A surface that mixes charged and nonpolar groups sets a binder a difficult chemical problem: it must cover the greasy patches without stranding nearby charges and backbone groups away from water. The target here, a YbaB/EbfC family nucleoid-associated protein from Micromonosporaceae, offers such a site, built from helices, a strand and loops. The binder is a nanobody (VHH). All structures and binding effects described are computational estimates, and experiments would be needed to confirm them.

Target sequence: MTENPLEELHKAYQQQRSLLAELRTQITDITVTAVSTRKEVSVTVNNTGVITDIKFLGSGYKRHNAKELSALVMQTIGEAKGKAQELSAELLAPFLPPGMDARRLMSGTVDVDAIAPPDGPRMPQAVREQLYR

Starting nanobody: DVQLVESGGGLVQAGGSLRLSCAASGFTFSSYNMYWGRQAPGKGREWVSFISGDGNITAYASSVKGRFTISRDNAKNTLYLQMNNLKPEDTALYYCAKIGGYSSGSPPSWGQGTQVTVSS

Backbone model:
Amino acid sequence: MTENPLEELHKAYQQQRSLLAELRTQITDITVTAVSTRKEVSVTVNNTGVITDIKFLGSGYKRHNAKELSALVMQTIGEAKGKAQELSAELLAPFLPPGMDARRLMSGTVDVDAIAPPDGPRMPQAVREQLYR
Amino acid sequence: DVQLVESGGGLVQAGGSLRLSCAASGFTFSSYNMYWGRQAPGKGREWVSFISGDGNITAYASSVKGRFTISRDNAKNTLYLQMNNLKPEDTALYYCAKIGGYSSGSPPSWGQGTQVTVSS
Repeated sequence: MTENPLEELHKAYQQQRSLLAELRTQITDITVTAVSTRKEVSVTVNNTGVITDIKFLGSGYKRHNAKELSALVMQTIGEAKGKAQELSAELLAPFLPPGMDARRLMSGTVDVDAIAPPDGPRMPQAVREQLYR
Repeated sequence: DVQLVESGGGLVQAGGSLRLSCAASGFTFSSYNMYWGRQAPGKGREWVSFISGDGNITAYASSVKGRFTISRDNAKNTLYLQMNNLKPEDTALYYCAKIGGYSSGSPPSWGQGTQVTVSS
């Protein structure tokens, strides 16, 4: 099967690195829509939590004064942003080293090269074992 | 045993519609977020859509937003994907997935998939 274990490790590492880059690109393209409990407001955010749309649904919003409506919008924004981070983390977590925060990767704080350097792995033994297996 | 069984695929002309179903068993369906993904020939897996357990939060890949609608019926343990205005680029094996919480590190469970082919 493998006469050169270092070459097989490098090949497996490069394949994992390519997978992470593809996953990050797909996750970067996500939009999340949250709808308030009474279905009066919807908020859409991108994967980094930037708001891209706010809609008032039906006529139920008219029961609120301005202060109440503002609070409802802010609450719905928080739900959309929180779920966007949660979804990104759920999709990435199986591929990250122990202790690595998927939210930092999705925010652009840590790139794929820092996690899986192109020249070779600098990773915990548990992650290295997963690569061999 | 978690089982996810997709159906509703087939051959359709561009601009047409299909509705995919995913029958779930072996877990408490309403407690889990559910996903649709797809894999085109010669390409890697691409996630398509997400729905929260209670159905109040949805998400879509930009390539399908506005054309595809995810839904679920927790009483029937069934996940759906309504696909409208289909394009040849949508041709793929479509599968549903249950992902165990990201903090647990549990691997996802996938179905076998249903083929969707869109002719020009």

Residues are numbered sequentially along each chain, not by an antibody scheme. Every mutation is in the binder, and each mutant is built from and compared with the best design so far. Initially that is the starting nanobody, which the calculation cannot place reliably on the target.

The first mutant, I57W in CDR2, is disfavored by the calculation. Tryptophan replaces a branched aliphatic side chain with a much larger aromatic one. Neither design has a dependable binding orientation, so contacts cannot explain the difference, and I57 stays.

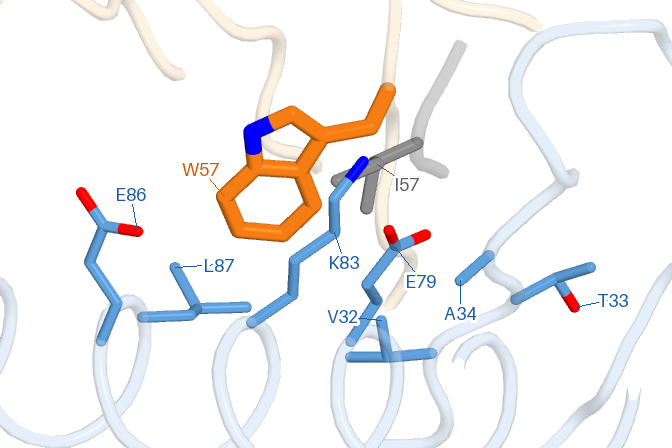
I57W near target residues including A34, E79 and K83, with the old side chain in gray, the new one in orange and the target's residues in blue. The close-ups each come from a single predicted structure, whose polar contacts are dashed; the description keeps to bonds found in a majority of the models.

The next mutant combines Y35L in CDR1 with I57F, and predicted affinity decreases. One mutation removes a ring and its hydroxyl, while the other adds a ring to CDR2. The complex remains uncertain, and the loss cannot be assigned to either mutation alone.

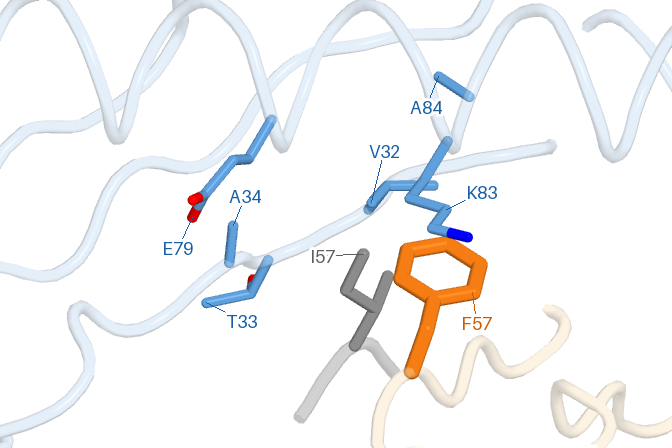
I57F with target residues V32 to A34, E79, K83 and A84.

Pairing Y35N with A59M in CDR2 also decreases predicted affinity. Position 35 becomes smaller and more polar, and position 59 gains a long, flexible side chain. Again there is no trustworthy structure to interpret, and the starting nanobody remains the best design so far.

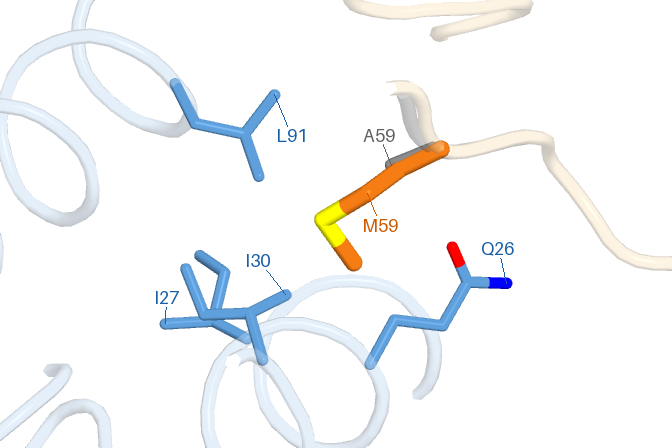
A59M near target Q26, I27, I30 and L91, with the old binder overlaid on the new pose.

G100R and P107G, made together in CDR3, are favored by the calculation, and the nanobody now adopts a well-defined position on the target. Neither new residue does much there directly: R100 has no consistent partner, and G107 only grazes target P94. Glycine and proline are the extremes of backbone flexibility, so the pair may change which shapes the loop can take. Their contributions cannot be separated, and both are carried forward.

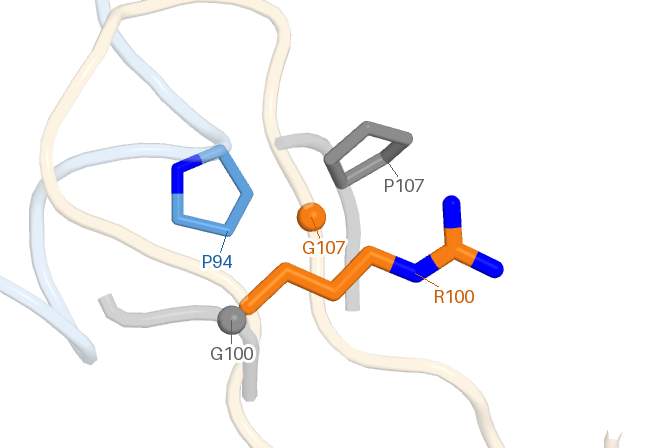
P107G and G100R with target P94, the old binder overlaid on the new pose.

With N56D in CDR2, predicted affinity decreases. Binder N56 makes a backbone-to-backbone hydrogen bond with V35 in the target's strand, whereas the mutant can no longer be placed with confidence. Aspartate has the same backbone and nearly the same shape as asparagine, so the added negative charge is a plausible cause, although no contact demonstrates it.

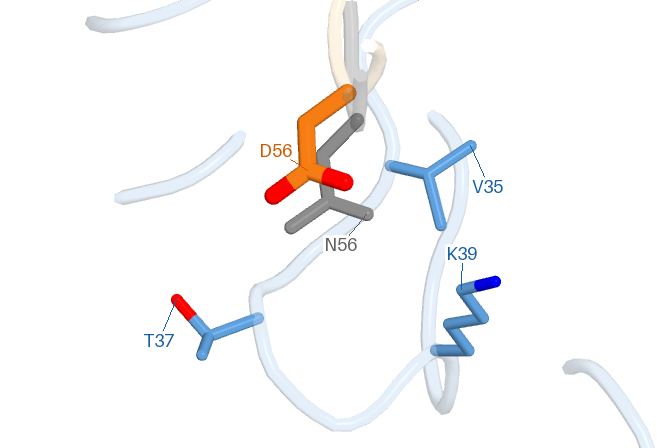
N56D with target V35, T37 and K39.

F50L, also in CDR2, leaves predicted affinity about the same. Leucine rests against L87 on a target helix, just as phenylalanine does, which suggests that this nonpolar contact does not require a ring. Elsewhere, binder W47 takes over from E46 in packing against target Q26. With no gain, F50 is retained.

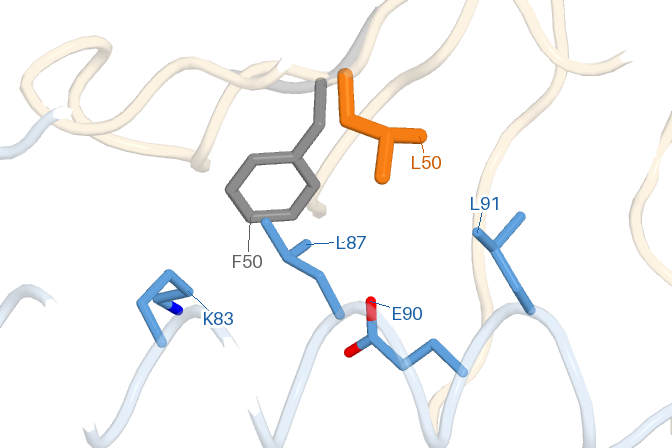
F50L with target K83, L87, E90 and L91.

The calculation strongly disfavors I57Q. In the best design so far, I57 lies against target A34 in the strand and E79 and K83 in the helix, while the mutant has no reliable binding mode. Glutamate and lysine carry their charges at the ends of hydrocarbon stems, so a site lined with them can still suit a nonpolar partner. Glutamine probably brings its amide into a space that cannot replace its hydrogen bonds to water.

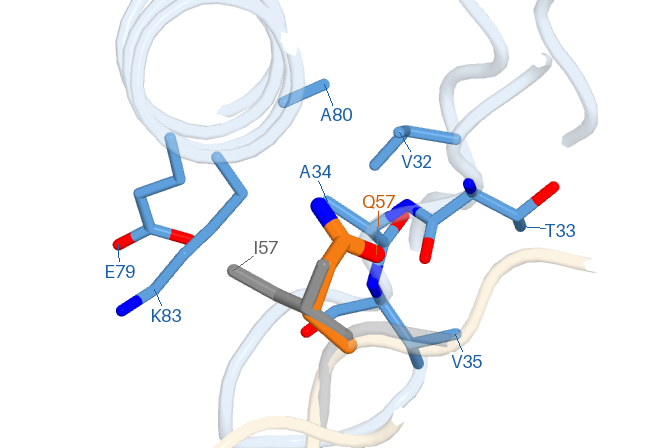
I57Q overlaid on the earlier design's pose, near target residues including A34, E79, A80 and K83.

With I57V, predicted affinity increases greatly. Valine keeps isoleucine's branching and nonpolar character but has one carbon fewer. It still meets target A34 and K83 and no longer reaches E79. Binder F50 gains contact with target K83, while binder E46 and Y102 lose their packing against target Q26 and E90, respectively. A reasonable inference is that the space between strand and helix is tight, and the shorter side chain lets CDR2 settle more comfortably. That would also fit the earlier result for tryptophan. V57 is carried forward.

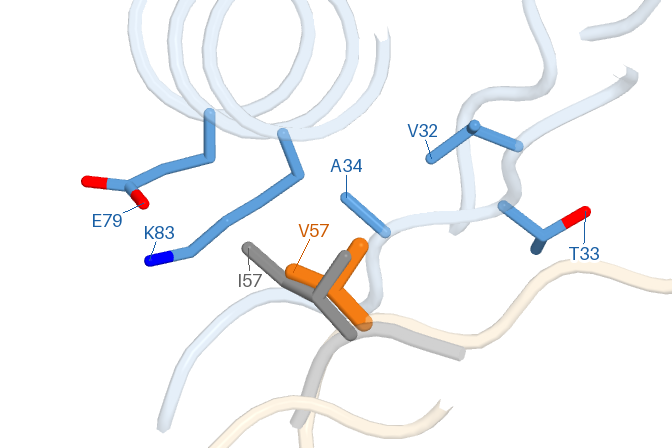
I57V with target V32 to A34, E79 and K83.

A59V produces a large decrease in predicted affinity. The methyl group of binder A59 sits against target V32, and with valine in its place the orientation of the nanobody becomes uncertain. Both residues are nonpolar, so size is the likely difficulty: branching so near the backbone may hold CDR2 away from the target's strand. A59 stays.

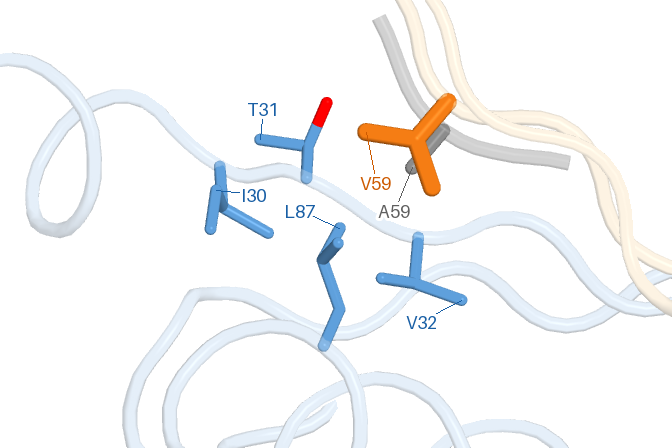
A59V with target I30, T31, V32 and L87.

A mutant carrying F50L and the CDR3 mutation G101K is strongly disfavored. L50 keeps the contact with target L87 but loses the one that F50 now makes with K83. G101 lightly touches target E90, and K101 only brushes E86 and E90, forming no salt bridge despite the complementary charge. Because F50L was neutral earlier, it is tempting to blame the lysine. However, that comparison came before F50 reached K83, so either mutation may contribute here. Neither is kept.

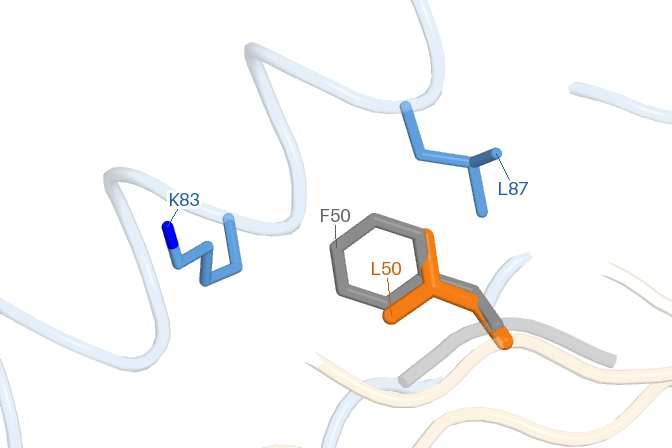
F50L with target K83 and L87.

Predicted affinity increases with I99G in CDR3. Isoleucine packs against target E90, whereas glycine hardly reaches it. Elsewhere, binder N33 gains a hydrogen bond to target K83, and binder S62 loses its bond to target D29. Since the mutated residue itself gives up contact, the benefit is probably indirect, with less bulk or a freer backbone letting neighboring residues fit the helix better. This mutant becomes the best design so far.

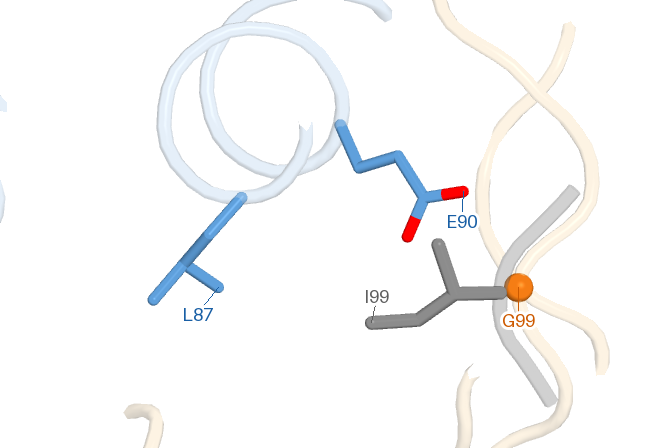
I99G with target L87 and E90.

S104V, further along CDR3, is neither favored nor disfavored. S104 lies against L96 in a target loop, hydrogen bonds to the backbone of P97, and pairs its own backbone with that of M100. V104 keeps no persistent contact with the target. The contacts do not explain why this loss costs so little, a reminder that a modelled hydrogen bond need not bring a net gain. S104 is retained.

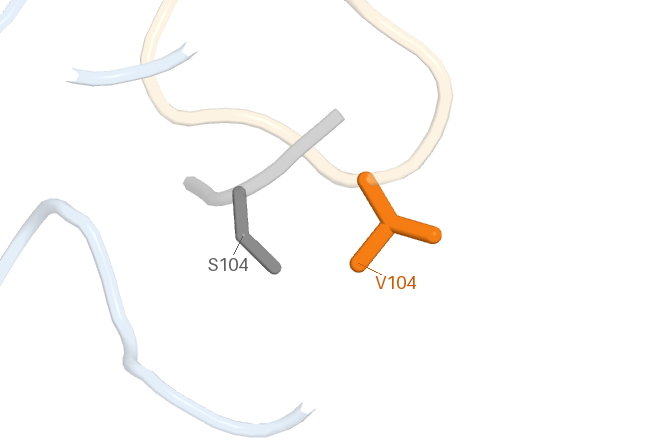
S104V with the old binder overlaid on the new pose and no target residue near enough to be drawn.

For N33E in CDR1, predicted affinity decreases sharply. N33 hydrogen bonds to both K83 and E86 of the target, as an amide that can accept and donate is well suited to do. E33 forms a salt bridge with K83 but loses the bond to E86, which probably repels it. The nanobody also shifts: its S52 and Y102 come away from target K83 and R103, while its Y60 gains a backbone hydrogen bond with target T31 and its S62 meets D29. A new salt bridge has to be weighed against all the neighboring charges, and N33 stays.

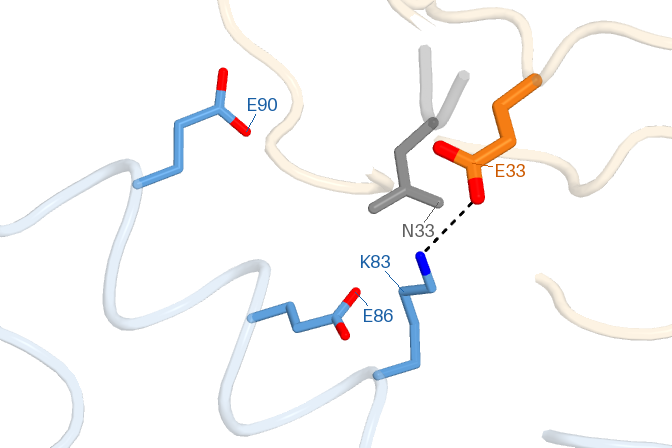
N33E with target K83, E86 and E90.

Making Y102S and S106D together in CDR3 has little effect on predicted affinity. Y102 packs against target E86, A89 and R103 and shares a backbone hydrogen bond with A102, whereas S102 only skims R103. D106 loses the marginal contact that S106 has with target A93. Meanwhile, binder S62 regains its hydrogen bond to target D29, and binder R100 settles against target E90. These gains may offset the losses, but neither mutation is carried forward.

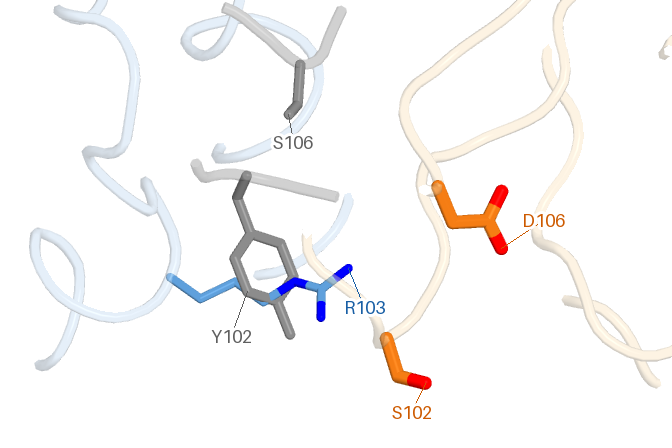
Y102S and S106D with target R103, the old binder overlaid on the new pose.

V57Q is heavily disfavored by the calculation. Valine's packing against target A34 and K83 gives way to a complex too uncertain to interpret. Glutamine has now fared poorly in place of both isoleucine and valine, which supports the idea that this space suits a compact, nonpolar side chain.

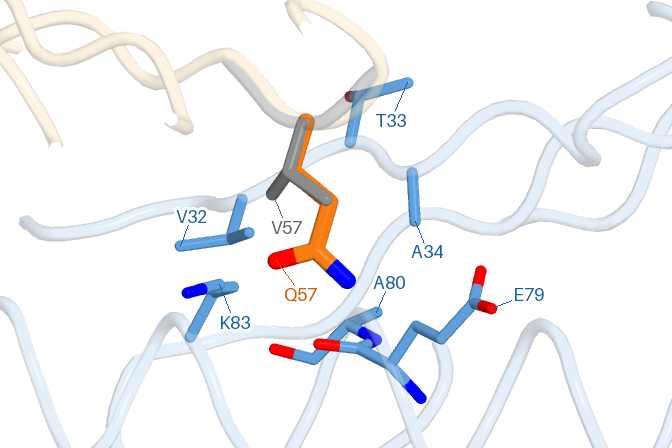
V57Q overlaid on the earlier design's pose, near target residues including A34, E79, A80 and K83.

With N56L, predicted affinity is essentially unchanged. Leucine preserves the backbone hydrogen bond with target V35 and adds contact with T37, to no clear advantage. Position 56 therefore seems to work mainly through its backbone, tolerating a neutral amide or a hydrocarbon better than the charge of aspartate. N56 is retained.

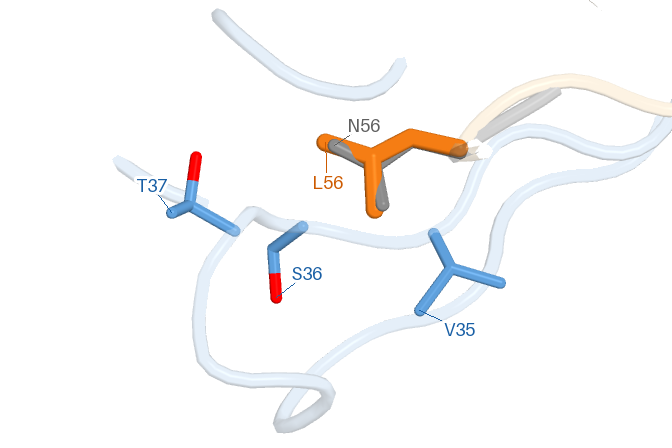
N56L with target V35, S36 and T37.

The best design overall carries I57V, I99G, G100R and P107G. It has a confidently modelled interface, and its predicted affinity is far higher than that of the starting nanobody.

Final sequence: DVQLVESGGGLVQAGGSLRLSCAASGFTFSSYNMYWGRQAPGKGREWVSFISGDGNVTAYASSVKGRFTISRDNAKNTLYLQMNNLKPEDTALYYCAKGRGYSSGSGPSWGQGTQVTVSS

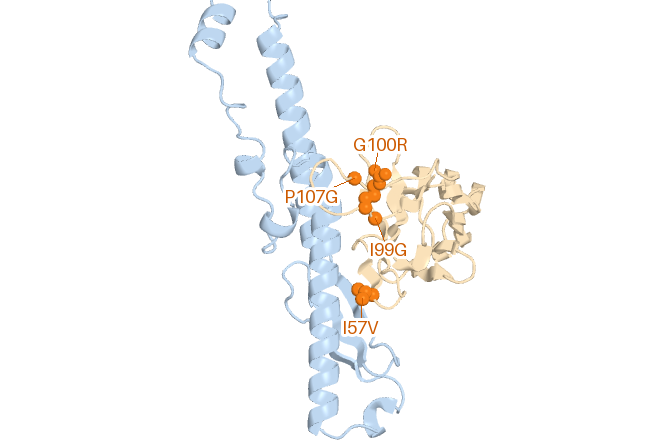
The whole final complex, with the target in pale blue, the binder in pale orange and the side chains that differ from the start as orange spheres.

Against this target, the predictions favor a CDR2 that lies close along the strand, with the backbones of binder N56 and T58 hydrogen bonded to target V35 and T33. The accompanying side chains do best when small and nonpolar: valine at 57 against target A34 and K83, and alanine at 59 against target V32.

Along the helix, they favor a neutral amide at binder position 33, able to serve both K83 and E86. Binder Y35, W47 and F50 surround target L87 with large, mostly nonpolar side chains, and Y35 also hydrogen bonds to target E90, although these mutants do not establish that each must be aromatic. In CDR3, glycine at 99 and the pairing of R100 with G107 are favored, probably for the loop shape they allow. The backbones of binder R100 and G101 hydrogen bond to target E90. Binder Y102 and S104 reach the target's loop, yet mutants that replace them show little predicted cost.

The calculation argues against glutamine or a bulky aromatic at 57, a larger side chain at 59, and a negative charge at 33 or 56. It also counsels caution over replacing Y35 or G101, though that evidence comes only from double mutants. Overall, the predictions reward a close fit and well-matched polar groups more than added bulk or charge.